Biochemist: The target is a type II toxin-antitoxin system VapC family toxin from a Chloroflexota bacterium.

Target sequence: MTEIPARVIDASVAGAIVFREPRRPEALSLVRRVRIFAPNLLPYELVSIARTKTVREPDTAADVALFLSTALDEIDVILVPVDFSETLRLALETGLSTYDASYLFVSLMLDAPLVTFDNRLKQAHDALA

Starting minibinder: MTEIERRRARLEESYEGDKAHVDRTLLDLQENHGLPAALVARNIKKMHAMRNRKLAAEIAALQ

In silico complex, binder last:
Amino acid sequence: MTEIPARVIDASVAGAIVFREPRRPEALSLVRRVRIFAPNLLPYELVSIARTKTVREPDTAADVALFLSTALDEIDVILVPVDFSETLRLALETGLSTYDASYLFVSLMLDAPLVTFDNRLKQAHDALA
Amino acid sequence: MTEIERRRARLEESYEGDKAHVDRTLLDLQENHGLPAALVARNIKKMHAMRNRKLAAEIAALQ
């Protein structure tokens, strides 16, 4: 009955939740009672974040692996494909990486706010809105 | 058919493929994830308009 608002999250927000980072309470607050979307790329970025955390703090490897294995169940994110050509055009237009531009594409396609802790991605989103 | 016309046709074909992909994605979200039909229709129209504008710019650049 009530329409639940849609949000797009990026790896900075998802990683904060999944890997129990200090900004996890803020991230959870930003995605409370919303329908969460992200490009199909998101899980691969979470794997990359897990690698970085493990290399930086080897003693956390078991916890990091556990958190990664349950990541998508915890967030309940709907993963969507991106249009490759449009994502490339967005990356060129904004100066973002093609990976960051994929989050911007999903936000534009769904007309849904982009939730990110990355200031450069946030500024690019706000400039197009 | 000139070379410019041939390049234009390839651009149009490529954009039609990209357009179909976006349409399929949005319609799948409507059917399988409960996105409202009015929202889906509006966003399809918005994405088509944006693509048509960008296609026109690329065709003009072929001159």

Structural biologist: All structures and binding effects discussed here are computed predictions, not experimental findings.

Biochemist: Should I expect L26I, in the binder's first helix, to boost binding?

Structural biologist: No, expect a decline. Isoleucine keeps the position hydrophobic but branches nearer the backbone, which helices generally tolerate less well. Neither design can be placed reliably on the target, so contacts offer no explanation. The starting design remains the incumbent.

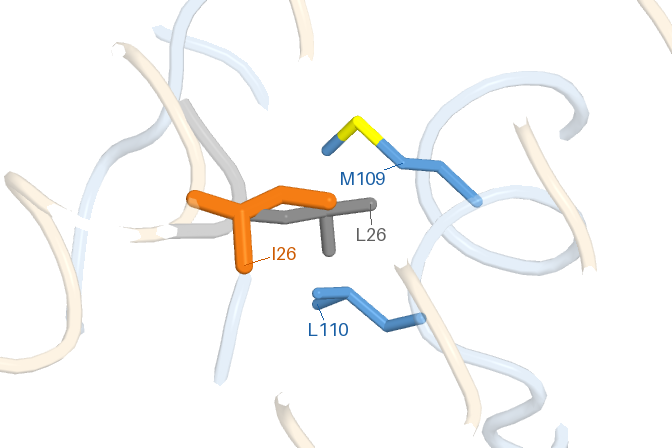
L26I near target M109 and L110, with the old side chain gray, the new one orange and target residues blue. Each close-up shows one of several predicted models, with close polar atoms joined by dashes; the text follows the consensus of the predictions, so the two can differ.

Biochemist: What is the expected affinity change for R42Y, in the second helix?

Structural biologist: A decrease. A flexible, positive side chain becomes a neutral aromatic one, but the binding mode stays uncertain and I can't tie the loss to a contact. The binder keeps R42.

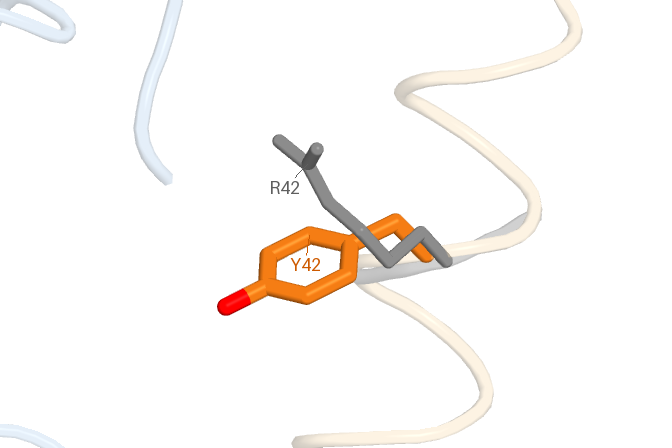
R42Y, with the old binder laid onto the new pose and no target residue close enough to draw.

Biochemist: Is binding impaired by H33W, at the end of the first helix?

Structural biologist: Yes, it's predicted to be. Tryptophan is bulkier and more hydrophobic than histidine, though without a dependable pose I can't say whether either property matters. H33 stays.

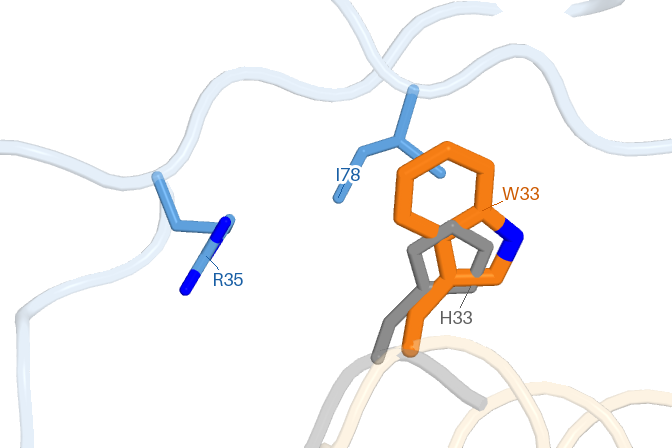
H33W beside target R35 and I78.

Biochemist: Should N43D, in the second helix, strengthen binding?

Structural biologist: No, expect it to weaken. Aspartate has nearly the same shape, but gives up a hydrogen-bond donor and adds a negative charge. The docking is still uncertain, leaving the cause open, and the edit is dropped.

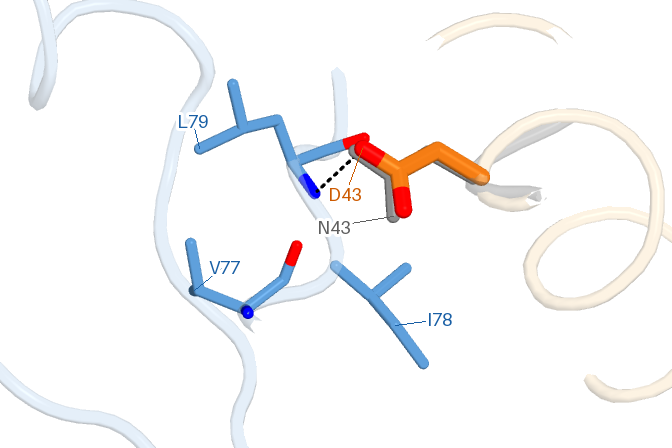
N43D near target V77, I78 and L79, with the old binder laid onto the new pose.

Biochemist: How is affinity expected to change with L26M?

Structural biologist: It falls in the prediction, again without a trustworthy pose. Methionine is unbranched, so branching can't explain both losses at this first-helix position. Leucine's particular shape may be preferred, and the start is still the incumbent.

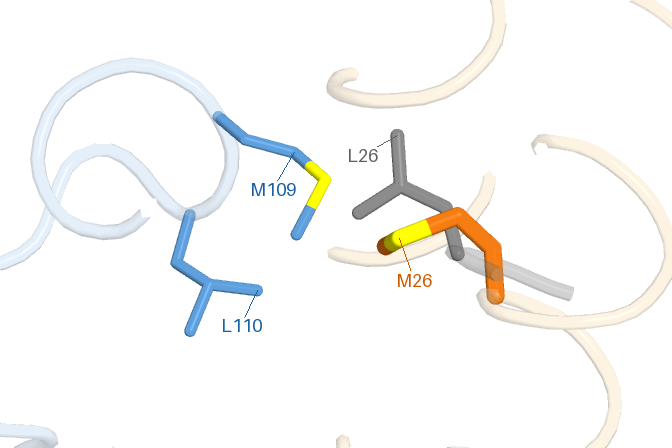
L26M near target M109 and L110.

Biochemist: Does K46R, in the second helix, impair binding?

Structural biologist: Not at all; predicted binding is enhanced. The binder now adopts a well-defined pose, in which its R46 hydrogen-bonds to the backbone of target L108 and M109 and rests against target D111. Lysine carries the same charge, so the advantage probably lies in arginine's flat guanidinium group, whose several donors can reach neighboring carbonyls together. This mutant becomes the incumbent.

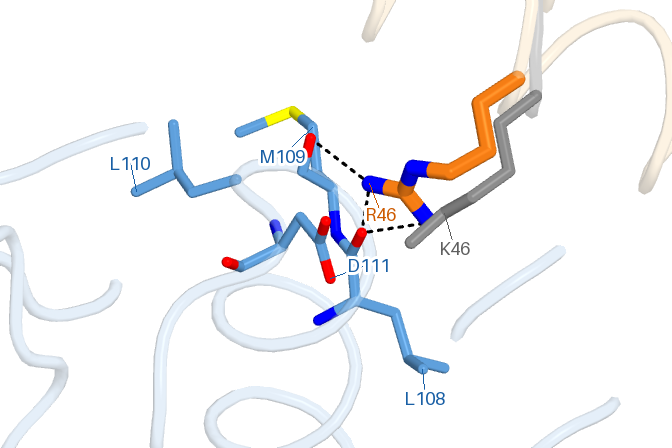
K46R with target L108, M109, L110 and D111.

Biochemist: Should I expect a boost from E16G, in the first helix?

Structural biologist: Yes, a boost is predicted. Neither residue touches the target consistently, and binder Y15 loses its hydrogen bond to target R89, so the contacts don't account for the gain. The edit is carried forward with K46R.

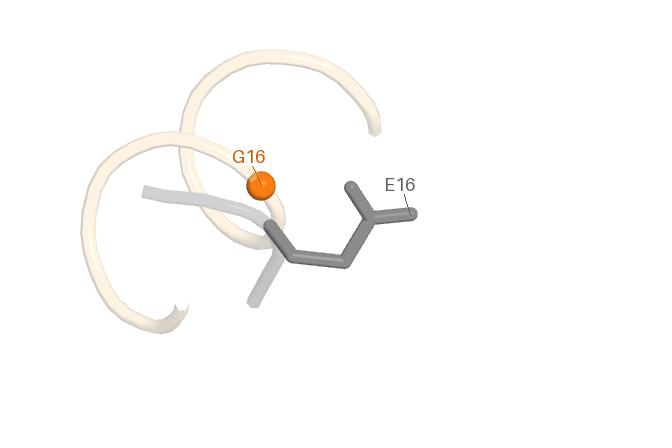
E16G, with no target residue near enough to show.

Biochemist: What is the expected affinity change for the R51V mutant?

Structural biologist: A large decrease. In the incumbent, R51 on the second helix lies against target E86; with valine, the binder has no reliable placement. A long, positive side chain plausibly suits that acidic neighbor, whereas valine offers neither reach nor charge. R51 stays.

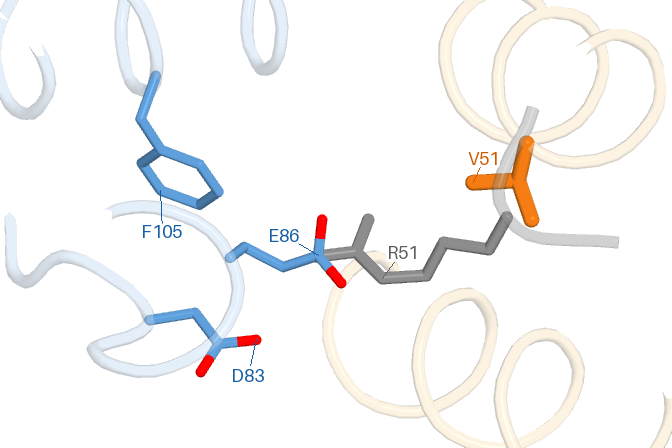
R51V with target D83, E86 and F105.

Biochemist: Is binding impaired by R46M?

Structural biologist: Yes, severely, according to the prediction. Methionine is long, but its side chain cannot donate arginine's hydrogen bonds to the backbone of target L108 and M109, and the pose becomes uncertain. That suggests the polar tip anchors the second helix. The incumbent keeps R46.

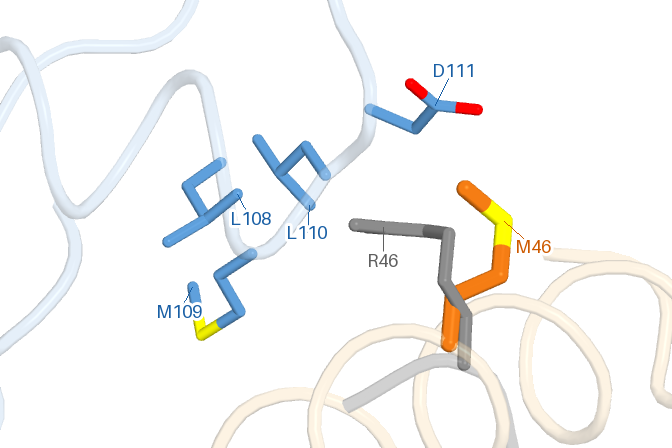
R46M laid onto the earlier design's pose, with target L108, M109, L110 and D111.

Biochemist: Should I expect tighter binding from P36R, in the loop between the helices?

Structural biologist: No, expect a steep decline. Binder P36 sits against target E3, and although arginine could in principle pair with that acid, the mutant has no convincing pose. Proline's rigidity may help the loop orient the helices. It is retained.

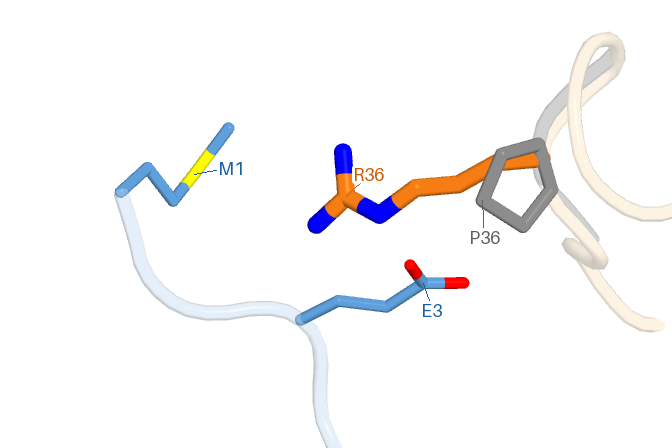
P36R near target M1 and E3.

Biochemist: What affinity change is expected for R51K?

Structural biologist: A decrease. Where arginine leans on target E86, lysine forms a salt bridge with it. Elsewhere, binder H21 gains contact with target F105, while binder V22 loses contact with target M109. Keeping the charge may explain why lysine fares less badly than valine, but a new salt bridge doesn't guarantee a better design. The incumbent stands.

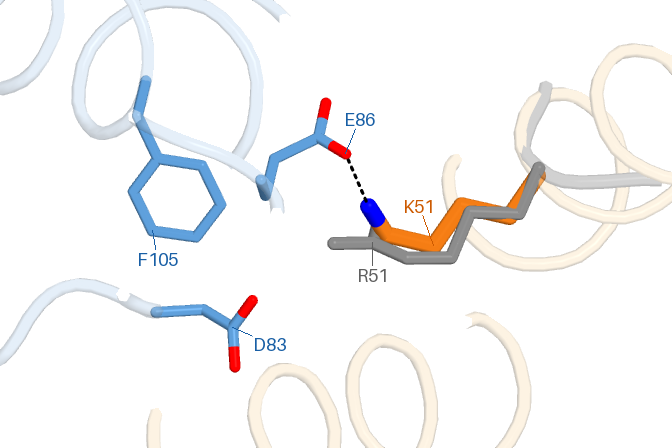
R51K with target D83, E86 and F105.

Biochemist: Does R46G hurt binding?

Structural biologist: Yes, predicted binding drops sharply. Glycine leaves no side chain to reach the backbone of target L108 and M109 or to meet target D111, and the placement is again unreliable. With lysine and methionine also falling short, the position appears to need the guanidinium group, so R46 remains.

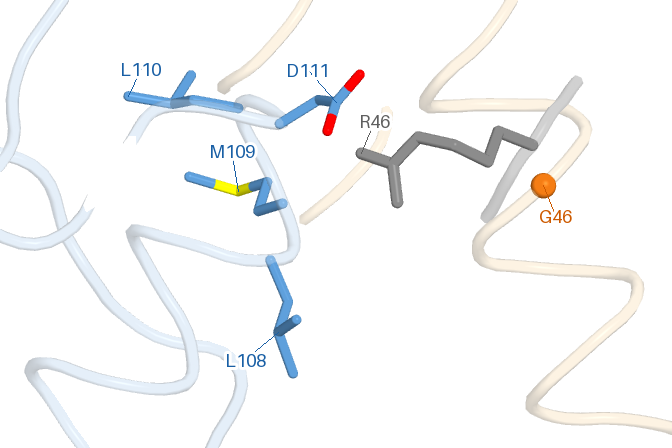
R46G with target L108, M109, L110 and D111.

Biochemist: Should A9L, early in the first helix, improve binding?

Structural biologist: No, expect a large decline. Binder A9 makes no lasting contact with the target, yet leucine leaves the docking unresolved. The added bulk might disturb the binder's own fold, though the contacts don't settle that. The edit is discarded.

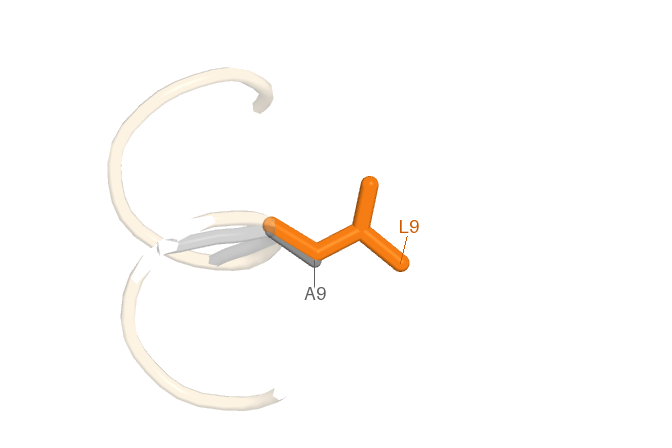
A9L laid onto the earlier design's pose, with no target residue close enough to draw.

Biochemist: What is the expected effect of H33E on affinity?

Structural biologist: A large decrease. Binder H33 hydrogen-bonds through its backbone to target R35 and nestles against target I78, whereas the mutant has no dependable pose. Glutamate has the same backbone, which implicates the side chain. Since tryptophan also loses out, in the starting design, histidine's compact, mostly neutral ring may be what fits beside that isoleucine. It stays.

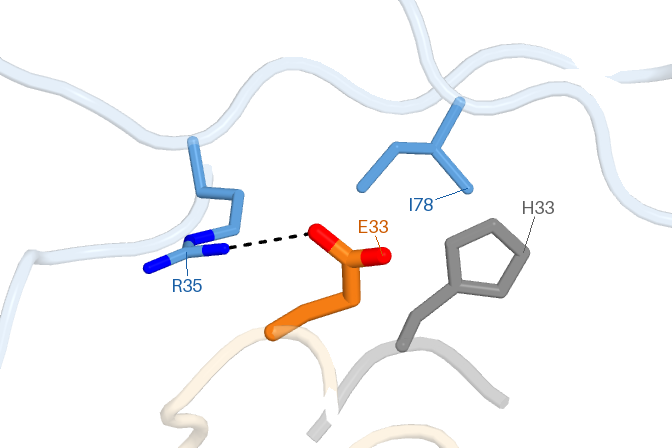
H33E beside target R35 and I78.

Biochemist: Is binding impaired by D18L, in the first helix?

Structural biologist: Not at all; it's predicted to be greatly enhanced. Binder D18 forms a salt bridge with target R89, but it presses against target D83 and puts its negative charge close to both D83 and E86. Leucine gives up the bridge and packs against target D83, E86 and F105. Relief of repulsion and added hydrophobic contact probably outweigh that loss.

The neighbors shift too. Binder Y15 regains its hydrogen bond to target R89, and binder H21 meets target F105. On the other hand, binder V22 loses contact with target F105 and M109, and binder K54 comes near the like charge of target R89. This mutant is the new incumbent.

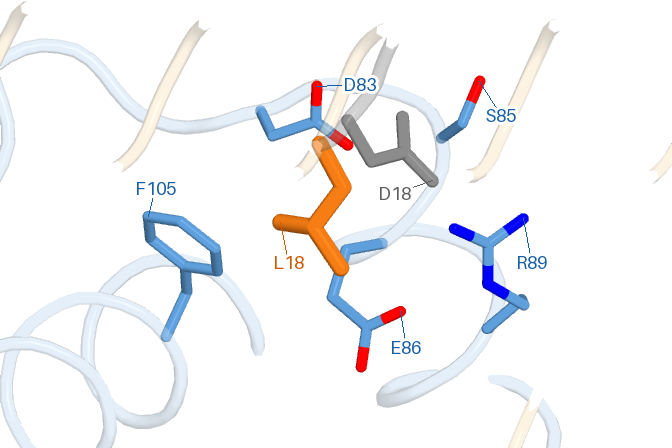
D18L with target D83, S85, E86, R89 and F105.

Biochemist: Should I expect R10A to boost binding?

Structural biologist: No, expect essentially no change. Neither arginine nor alanine engages the target steadily from this first-helix position, which fits the neutral result. The edit isn't carried forward.

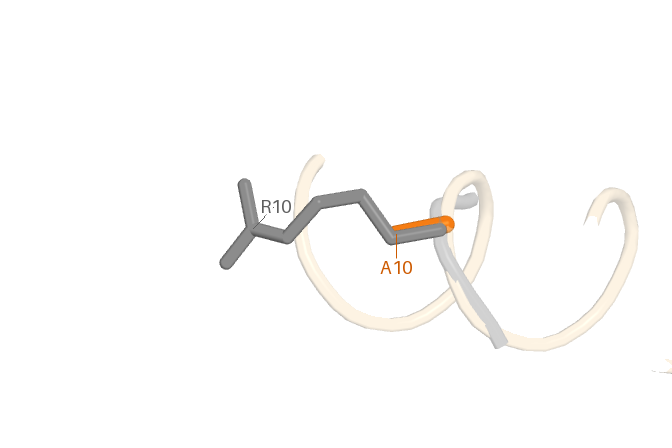
R10A, with no target residue near enough to show.

Biochemist: Which design is best overall?

Structural biologist: The E16G/D18L/K46R mutant, which has a confidently modelled interface and is predicted to bind far better than the start.

Its sequence: MTEIERRRARLEESYGGLKAHVDRTLLDLQENHGLPAALVARNIKRMHAMRNRKLAAEIAALQ

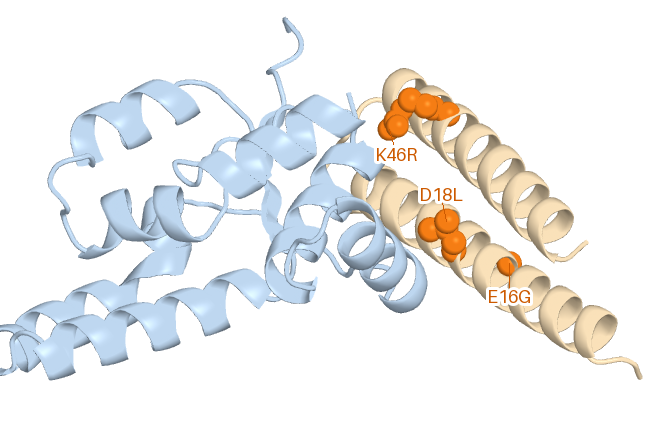
The whole final complex, with the target pale blue, the binder pale orange and the changes E16G/D18L/K46R as orange spheres.

Biochemist: So what does this target want from a binder?

Structural biologist: The predictions most clearly favor arginine at binder position 46, donating hydrogen bonds to the backbone of target L108 and M109, and a nonpolar leucine at 18, against target F105 and the acids D83 and E86. They also prefer the binder's compact H33, rigid P36 and long, positive R51 to the replacements tried.

Around those positions, binder L26, L29, L35 and M47 cover a hydrophobic surface formed by target F37, V80, L108 and M109. Binder S14 and Y15 hydrogen-bond to target R89, binder H21 and N43 bond to the target's backbone, and binder K54 pairs with target E86 and E93. Most of these supporting roles rest on the modelled structure alone.

The predictions argue against an acid at binder position 18, 33 or 43, extra bulk at 9, and even conservative swaps such as isoleucine or methionine at 26 and lysine at 46 or 51.